Antibody Fv variants against a bacterial Ada DNA repair metal-binding domain-containing protein

The target was a bacterial Ada DNA repair metal-binding domain-containing protein, or possibly one domain of it: MYTLLGGDGVPYQSPTPGTFGGYKPMRIYGRLDCRSALRHIAAGHYVPHRVFFADEVTAVTAGYRPCARCLPAAYREWKQQS

The starting Fv, numbered sequentially along each chain, was: VH: QVQLQESGPGLVKPSETLSLTCTVSGFSYRFKAIHWVRQAPGKGLEWLGVINYARRTYYNTPFTSRLTISVDTSKNQFSLKLSSVTAADTAVYYCARQHDSAFRHWGQGTLVTVSS VL: EIVLTQSPDFQSVTPKEKVTITCRASQSIYSNLHWYQQKPDQSPKLLIKHASTLESGIPSRFSGSGSGTDFTLTINSLEAEDAATYYCQQSLRLPYTFGQGTKLEIK

A model of the two together, with the target as the first chain:
């Protein structure tokens, strides 16, 4: 079982792993292999604040914005709507 | 430029259904998530619910049995229906769009009065 | 549900004075707190997002601070046009919640 974050911002248990990662303090979501996220993991700041989403719709609903580094097309679209 | 406008009847009888529409322009489908917030006269702001671009809805707990939020994507129109209304549902109703976690864009609001 | 408690409920202030409004969350919301201004018969207007980030077009006399549970909105030289009701709002999780509001009036 995997712990994911719902669109309401509440954790739940899922038999399927998440497909996006998130950083709860800044409410940024991105790819699981994002180099910026991996760098923060290596620095040791990250573990209590990392969350996972089933899909992008869930992350956006939870109020997270796309990472400009690993999701540049989504970020540009999101920025244009500001 | 994102713009939101609420519309609907200003007077609703007790026990009937309040029905409102929010017309939205100026943003892409992918990040369309519309929240509804109300404010009783002289009172504070109360969050009602949200619908996202995949049509998933979340409602505030007191309203889960009475509230329906929906969307017609072909018209960029979002709807709110609140059934079995009482005088306690008299309020200004706003639709708002979340961007960067905050409610950056609000409609002008529409007053709904519940009265016989 | 995350409760936000503002203080004070009401404040009568002299122009050009510094005004401080506080918002306390019932649990940590990190920096997921936003401030709105609402004038009579108007929609709320976003002032500060993420506790301390000034929204574009908002005068620099407005600032926000805090994280976790304790947050402050500061107006650093009140102007007559700042008479309004101010609300804090959390976006950590649904249901989103607002503080009860702080009404500012000019003496």
């Amino acid at each position: 079982m995997y712990t994911l974050l719902g669109g309401d911002g509440v954790p739940y248990q899922s038999p399927t792993p998440g497909t996006f990662g998130g950083y709860k303090p800044m409410r940024i979501y991105g790819r699981l292999d994002c180099r910026s996220a991996l760098r923060h993991i290596a620095a040791g700041h990250y573990v209590p604040h990392r969350v996972f989403f089933a899909d992008e719709v869930t992350a956006v609903t939870a109020g997270y914005r796309p990472c400009a580094r690993c999701l540049p097309a989504a970020y540009r679209e999101w920025k244009q709507q500001s | 430029q994102v713009q939101l406008q609420e519309s609907g009847p200003g007077l609703v009888k007790p026990s009937e259904t309040l029905s409102l529409t929010c017309t939205v322009s100026g943003f892409s489908y992918r990040f369309k998530a519309i929240h509804w917030v109300r404010q009783a006269p002289g009172k504070g702001l109360e969050w009602l619910g949200v619908i996202n671009y995949a049509r998933r809805t979340y409602y505030n707990t007191p309203f889960t049995s009475r509230l329906t939020i929906s969307v017609d994507t072909s018209k960029n129109q979002f709807s709110l229906k609140l059934s079995s209304v009482t005088a306690a549902d008299t309020a200004v109703y706003y639709c708002a769009r979340q961007h960067d976690s905050a409610f950056r864009h609000w409609g002008q609001g529409t007053l709904v009065t519940v009265s016989s | 549900e995350i409760v936000l408690t503002q203080s004070p409920d009401f404040q009568s202030v002299t122009p050009k004075e510094k005004v401080t409004i506080t918002c306390r969350a019932s649990q940590s919301i990190y920096s997921n707190l936003h401030w709105y201004q609402q004038k009579p018969d108007q929609s709320p207007k976003l002032l500060i997002k993420h506790a301390s980030t000034l929204e574009s077009g908002i005068p620099s006399r407005f600032s926000g601070s805090g994280s976790g549970t304790d947050f402050t909105l500061t107006i650093n030289s009140l102007e007559a046009e700042d008479a309004a009701t101010y609300y804090c709002q959390q976006s950590l999780r649904l249901p989103y919640t607002f503080g009860q509001g702080t009404k500012l009036e000019i003496k």

All structures here were predicted, and every binding outcome was computed from them rather than measured.

The first design made light Leu92→Glu in CDR-L3 and gave a predicted gain. The leucine had only grazed target Gly9 and Lys24, whereas the glutamate formed salt bridges with target Lys24 and Arg27. A carboxylate probably suited this basic patch better than a hydrocarbon side chain with nothing to offer either charge. This design became the incumbent, the base for further substitutions.

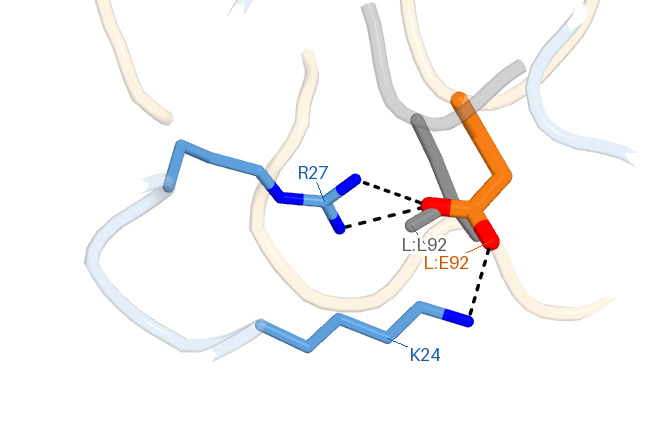
Light Leu92→Glu with target Lys24 and Arg27, the old side chain in gray, the new one in orange and the target residues in blue. Throughout, dashed lines are the polar contacts of just the one model drawn; the description keeps to bonds found in a majority of the models.

Next door, light Arg93→Tyr produced a large predicted loss. The arginine had rested against target Val10, and the tyrosine variant could not be placed reliably on the target. A flexible aliphatic stem may have fitted there better than a rigid ring, although that contact alone hardly explained the size of the loss. Light Arg93 stayed.

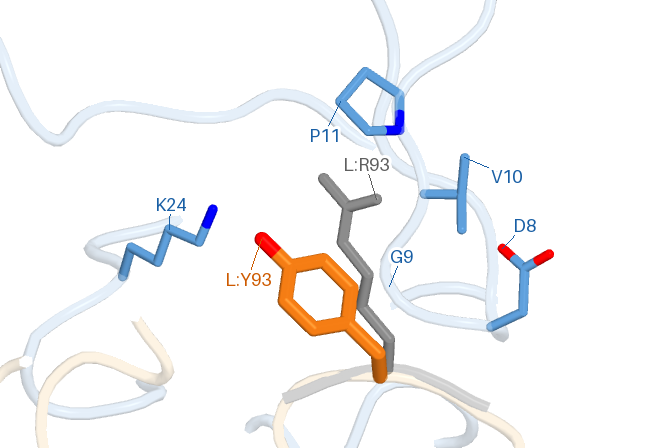
Light Arg93→Tyr with target Asp8, Gly9, Val10, Pro11 and Lys24.

With heavy Tyr53→Ser + light Asn32→Thr, the modelled interface improved. In CDR-H2, the tyrosine had lain against target Val57 and Val60 and hydrogen-bonded to the Val57 backbone, while serine only brushed Val57. In CDR-L1, threonine leaned on target Arg27 as asparagine had. Elsewhere, heavy His99 gained a hydrogen bond to target Trp78. The local contacts did not explain the gain, and neither substitution could be credited alone. Both entered the incumbent.

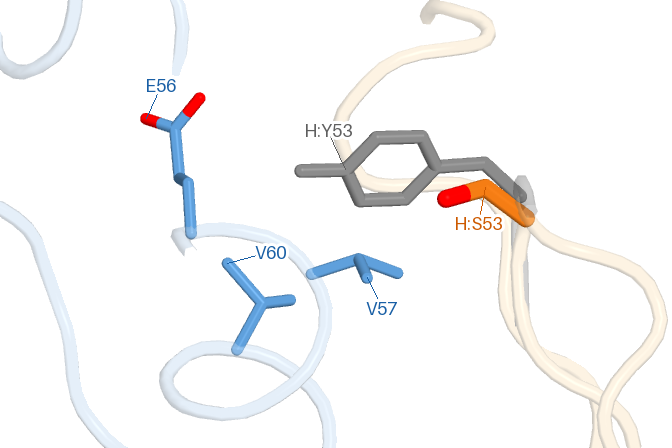
Heavy Tyr53→Ser with target Glu56, Val57 and Val60.

Heavy Arg30→Thr in CDR-H1 was computed to be strongly unfavorable. Arginine had made salt bridges with target Glu56 and Glu77 and lain against Ala74. Threonine still touched Glu77 and hydrogen-bonded to it, but both salt bridges disappeared. This acidic pair seemed to call for a long, positively charged side chain, and the arginine was retained.

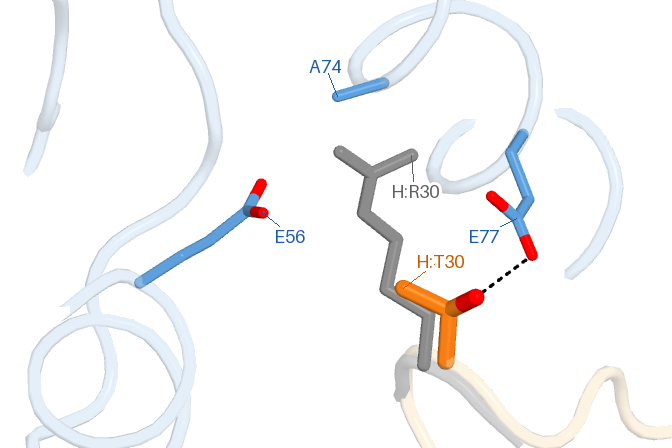
Heavy Arg30→Thr with target Glu56, Ala74 and Glu77.

The design with heavy Tyr58→His + light Leu94→Lys was predicted to bind far worse than the incumbent. The CDR-H2 tyrosine had covered target Gly7, Asp8 and Thr61, and the CDR-L3 leucine had sat against Asp8, their backbones joined by a hydrogen bond. The variant had no dependable binding geometry. Lysine near an aspartate might look attractive, but both substitutions altered residues holding the same target loop, and either could have been responsible. Neither was kept.

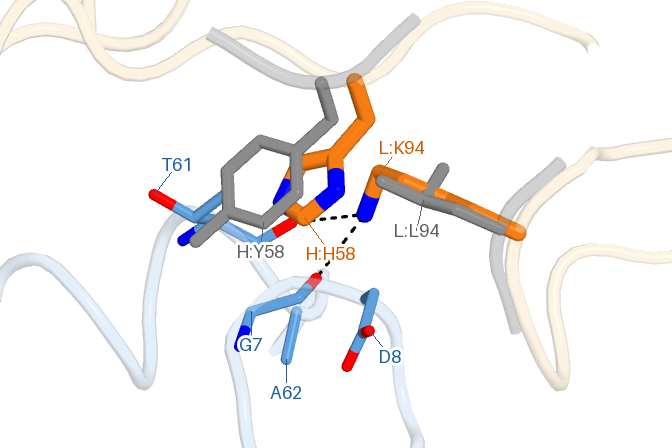
Heavy Tyr58→His + light Leu94→Lys with target Gly7, Asp8, Thr61 and Ala62.

For light Glu92→Gln + light Leu94→Asn, the predicted effect was strongly negative. Glutamine traded the salt bridges to target Lys24 and Arg27 for a hydrogen bond to Arg27, while asparagine preserved the contacts with target Asp8. The light Ser91 backbone gained a hydrogen bond to Arg27, but heavy Ser101 lost its bond to target Gly63 and light Arg93 came away from target Val10. The missing negative charge was a plausible cause, though it was not isolated. The incumbent stood.

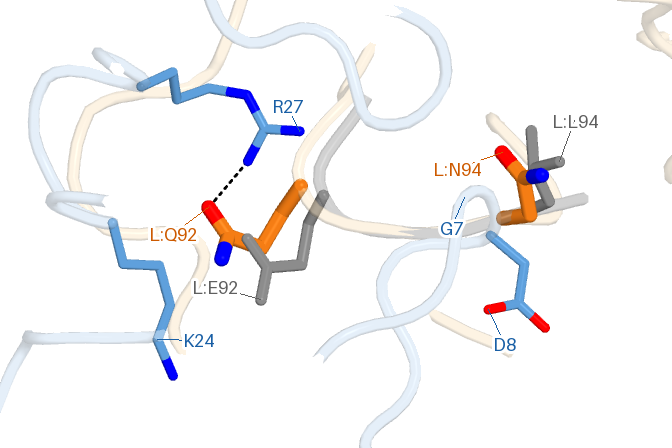
Light Glu92→Gln + light Leu94→Asn with target Gly7, Asp8, Lys24 and Arg27.

Combining heavy Gln98→Ile + light Ser91→Val + light Leu94→Arg brought a large predicted loss. The CDR-H3 glutamine had only skimmed target Val60, Thr61 and Gly63, and the CDR-L3 serine had scarcely reached Ala62, whereas the leucine had held Asp8. No trustworthy placement emerged for the variant. Branched side chains may have crowded the loops, or arginine may have disturbed the Asp8 contact, but these effects could not be separated. All three were dropped.

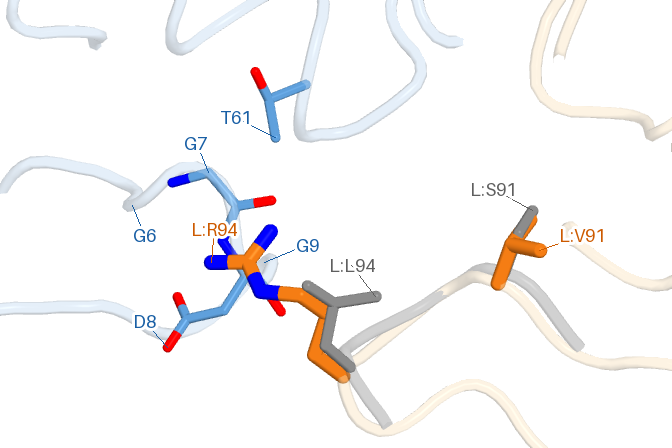
Light Ser91→Val + light Leu94→Arg, overlaid on the incumbent's pose, with target Gly6, Gly7, Asp8, Gly9 and Thr61.

Under light Ser91→Arg alone, the modelled interface deteriorated sharply. In place of serine's faint contact with target Ala62, the new residue hydrogen-bonded through its backbone to target Arg27. Heavy Tyr58 and Gln98 also gained bonds to the target backbone, at Gly7 and Val60. However, heavy His99 lost its hydrogen bonds to target Trp78, and heavy Ser101 lost its bond to Gly63. Arginine may have unsettled CDR-H3 while adding positive charge near a basic patch, so the new bonds apparently did not compensate. Serine remained.

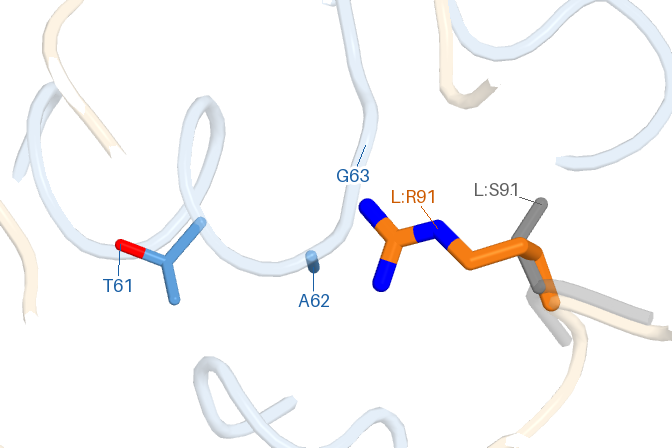
Light Ser91→Arg with target Thr61, Ala62 and Gly63.

Heavy Phe27→Thr + heavy Ser101→Lys + heavy Arg104→Leu was computed to be highly unfavorable. The CDR-H1 phenylalanine had touched target Gln81. In CDR-H3, the serine had hydrogen-bonded to the target Gly63 backbone and the arginine had met Ser82. The variant's position on the target was uncertain. Lysine would probably struggle to reproduce serine's short-range bond, but any of the three could have contributed, and none was carried forward.

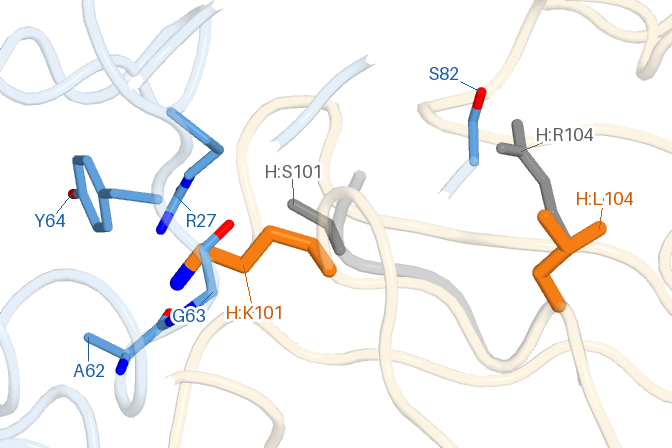
Heavy Ser101→Lys + heavy Arg104→Leu, overlaid on the incumbent's pose, with target Arg27, Ala62, Gly63, Tyr64 and Ser82.

Light His50→Trp + light Ser91→Trp left predicted binding about unchanged. The CDR-L2 tryptophan kept histidine's contact with target Arg27 and added Met26, and the CDR-L3 tryptophan also settled against Arg27. Heavy His99 reached target Gln81 but lost a hydrogen bond to Trp78, while heavy Arg104 left target Ser82 and light Thr32 left Arg27. The extra aromatic contact seemed only to offset what was lost, so the incumbent stayed.

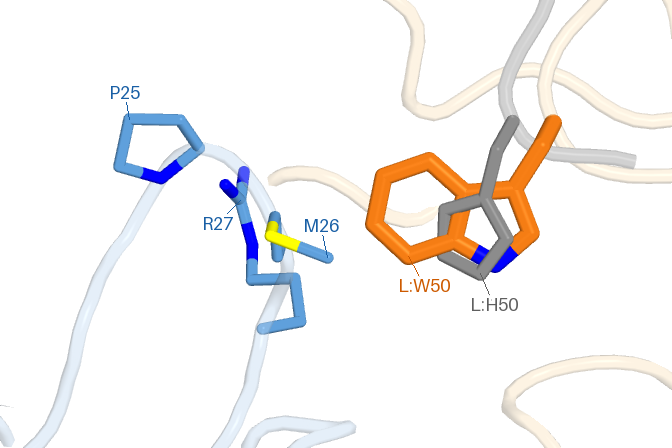
Light His50→Trp with target Pro25, Met26 and Arg27.

The predicted effect of heavy His99→Glu in CDR-H3 was strongly negative. Histidine had nestled against target Trp78 and Ser82, hydrogen-bonding to both the backbone and the side chain of Trp78. With glutamate, no reliable complex was predicted. A carboxylate has no ring and normally cannot donate a hydrogen bond, which likely made it a poor replacement. Histidine was kept.

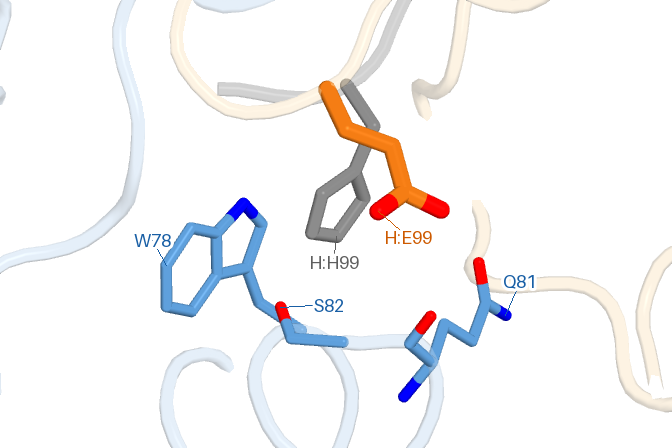
Heavy His99→Glu with target Trp78, Gln81 and Ser82.

A design carrying heavy Tyr58→Pro + heavy Arg104→Leu + light Tyr30→His was predicted to bind much worse. Heavy Tyr58 had covered target Gly7, Asp8 and Thr61, heavy Arg104 had touched Ser82, and light Tyr30 in CDR-L1 had leaned on Lys24. The replacements could not be located with confidence. Proline removed a broad ring and may also have strained CDR-H2, though its share of the loss was unknown. The set was discarded.

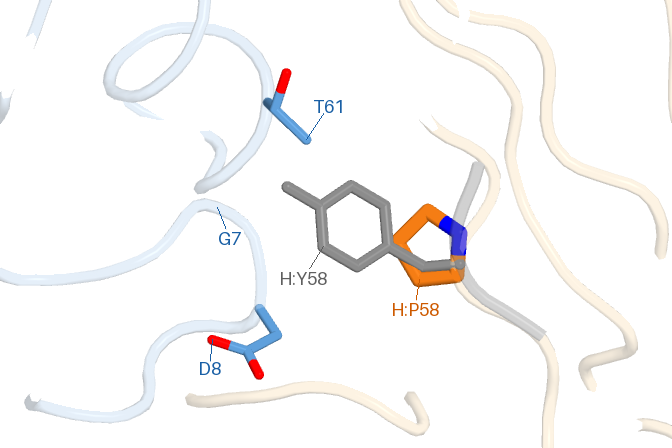
Heavy Tyr58→Pro with target Gly7, Asp8 and Thr61.

Heavy Ser53→Gly + heavy Tyr58→Arg + heavy Arg104→Glu gave a large predicted loss. The serine had made only glancing contact with target Val57, but the other substitutions removed the ring beside target Gly7 and Asp8 and reversed a charge beside Ser82. The predicted arrangement was too uncertain to show new contacts or single out a cause, and the incumbent was unchanged.

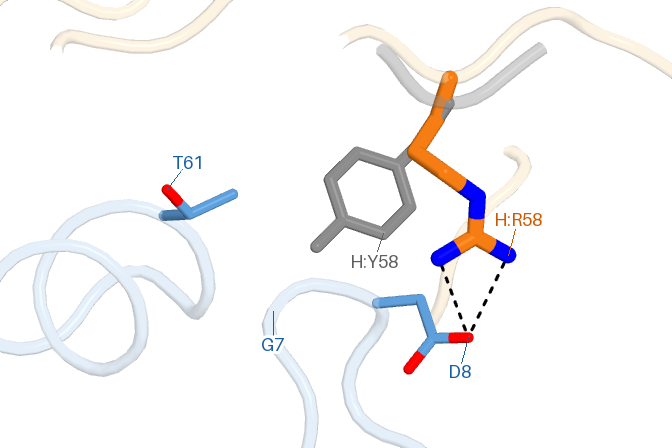
Heavy Tyr58→Arg with target Gly7, Asp8 and Thr61.

On its own, heavy Tyr58→Phe was computed to be unfavorable. Phenylalanine met target Gly7, Asp8 and Thr61 just as tyrosine had, while heavy His99 lost a hydrogen bond to target Trp78. Since only the hydroxyl was removed, it presumably helped in this partly polar setting, although the local contacts did not show how. Tyrosine stayed.

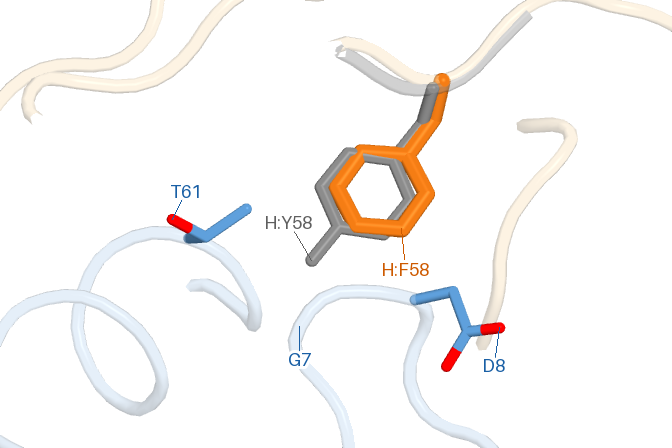
Heavy Tyr58→Phe with target Gly7, Asp8 and Thr61.

With heavy Arg30→Met, the modelled interface deteriorated severely. Methionine still touched target Glu56 but could not form arginine's salt bridges to Glu56 and Glu77, and heavy Ser101 lost its bond to target Gly63. Taken with the threonine result, this suggested that neither length nor polarity could stand in for the positive charge. Arginine was again retained.

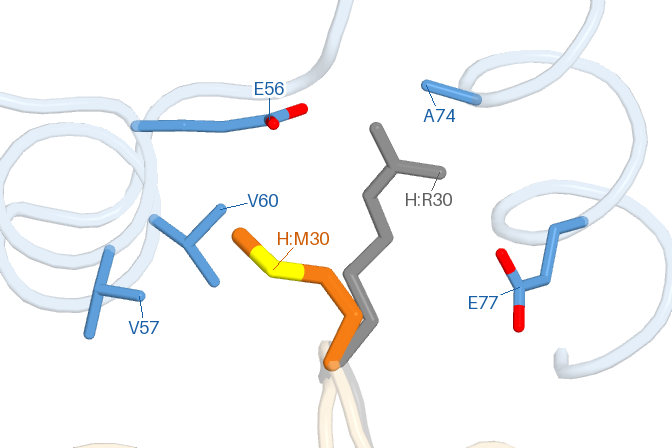
Heavy Arg30→Met with target Glu56, Val57, Val60, Ala74 and Glu77.

For heavy Ser28→Asn + heavy Asn52→Asp, the predicted effect was roughly neutral. The new CDR-H1 asparagine reproduced serine's hydrogen bonds to target Glu77 and Gln81, and the CDR-H2 aspartate kept the contacts with target Val57 and Thr61, including the hydrogen bond to Thr61. Heavy His99 lost its bonds to target Trp78 and heavy Arg104 its contact with Ser82, so losing those did not always mean a worse prediction. The pair was not adopted.

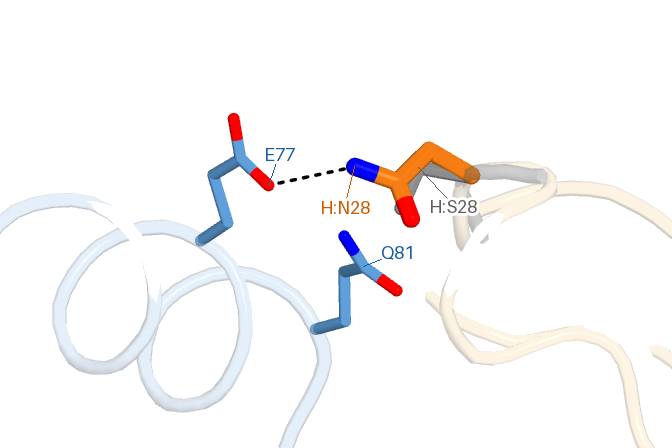
Heavy Ser28→Asn with target Glu77 and Gln81.

The design with heavy Lys32→Leu + light Tyr30→Asp + light Thr32→Asn was predicted to bind better. Aspartate formed a salt bridge with target Lys24, which tyrosine had merely leaned on. Asparagine, the starting residue at light position 32, kept the contact with target Arg27 and added a hydrogen bond. Heavy position 32 in CDR-H1 had no consistent target contact before or after. Target Gln81 gained contact with heavy His99 but lost heavy Phe27 and a hydrogen bond from heavy Ser28. A better match to the basic patch was a likely explanation, though no substitution was isolated. All three entered the incumbent.

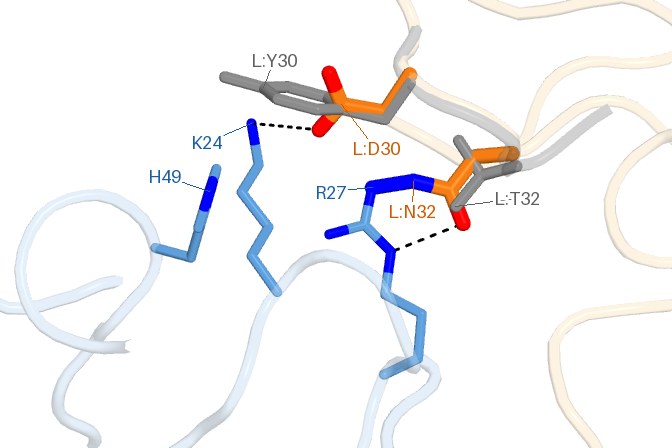
Light Tyr30→Asp + light Thr32→Asn with target Lys24, Arg27 and His49.

That incumbent was the best design overall and was predicted to bind far better than the starting Fv. Its net substitutions were heavy Lys32→Leu + heavy Tyr53→Ser + light Tyr30→Asp + light Leu92→Glu, giving: VH: QVQLQESGPGLVKPSETLSLTCTVSGFSYRFLAIHWVRQAPGKGLEWLGVINSARRTYYNTPFTSRLTISVDTSKNQFSLKLSSVTAADTAVYYCARQHDSAFRHWGQGTLVTVSS VL: EIVLTQSPDFQSVTPKEKVTITCRASQSIDSNLHWYQQKPDQSPKLLIKHASTLESGIPSRFSGSGSGTDFTLTINSLEAEDAATYYCQQSERLPYTFGQGTKLEIK

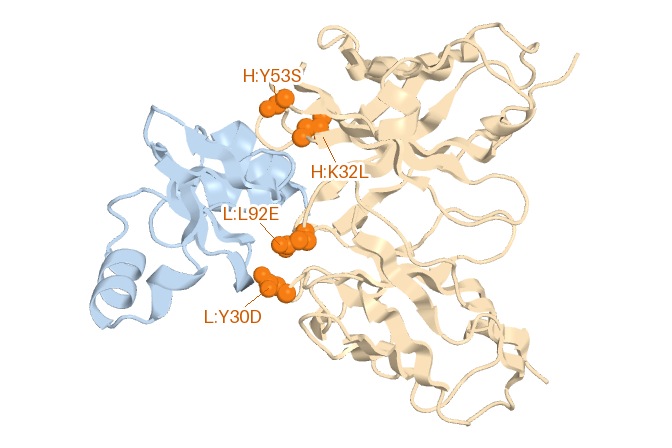
The final complex, with the target in pale blue, the binder in pale orange and the side chains that differ from the start as orange spheres.

Overall, the predictions favored a binder that matched two oppositely charged patches. Target Lys24 and Arg27 were best served by glutamate at light 92, with aspartate at light 30 and asparagine at light 32 supported only as part of a combination. Target Glu56 and Glu77 called for the reach and positive charge of arginine at heavy 30. Around target Trp78, the favored design used the ring and hydrogen bonds of heavy His99 together with heavy Phe31, which was never varied, while the small heavy Ser101 bonded to the Gly63 backbone. The target stretch from Gly7 to Val10 was held by heavy Tyr58, preferably with its hydroxyl, and by light Arg93 and Leu94, although the leucine was only ever replaced alongside other residues.

Similar polar side chains were tolerated together at heavy 28 and 52, and heavy 53 did not appear to need a ring. The predictions argued against removing the charge at heavy 30 or light 92, putting an acid at heavy 99, placing arginine at light 91 or tyrosine at light 93, and replacing the tyrosine at heavy 58.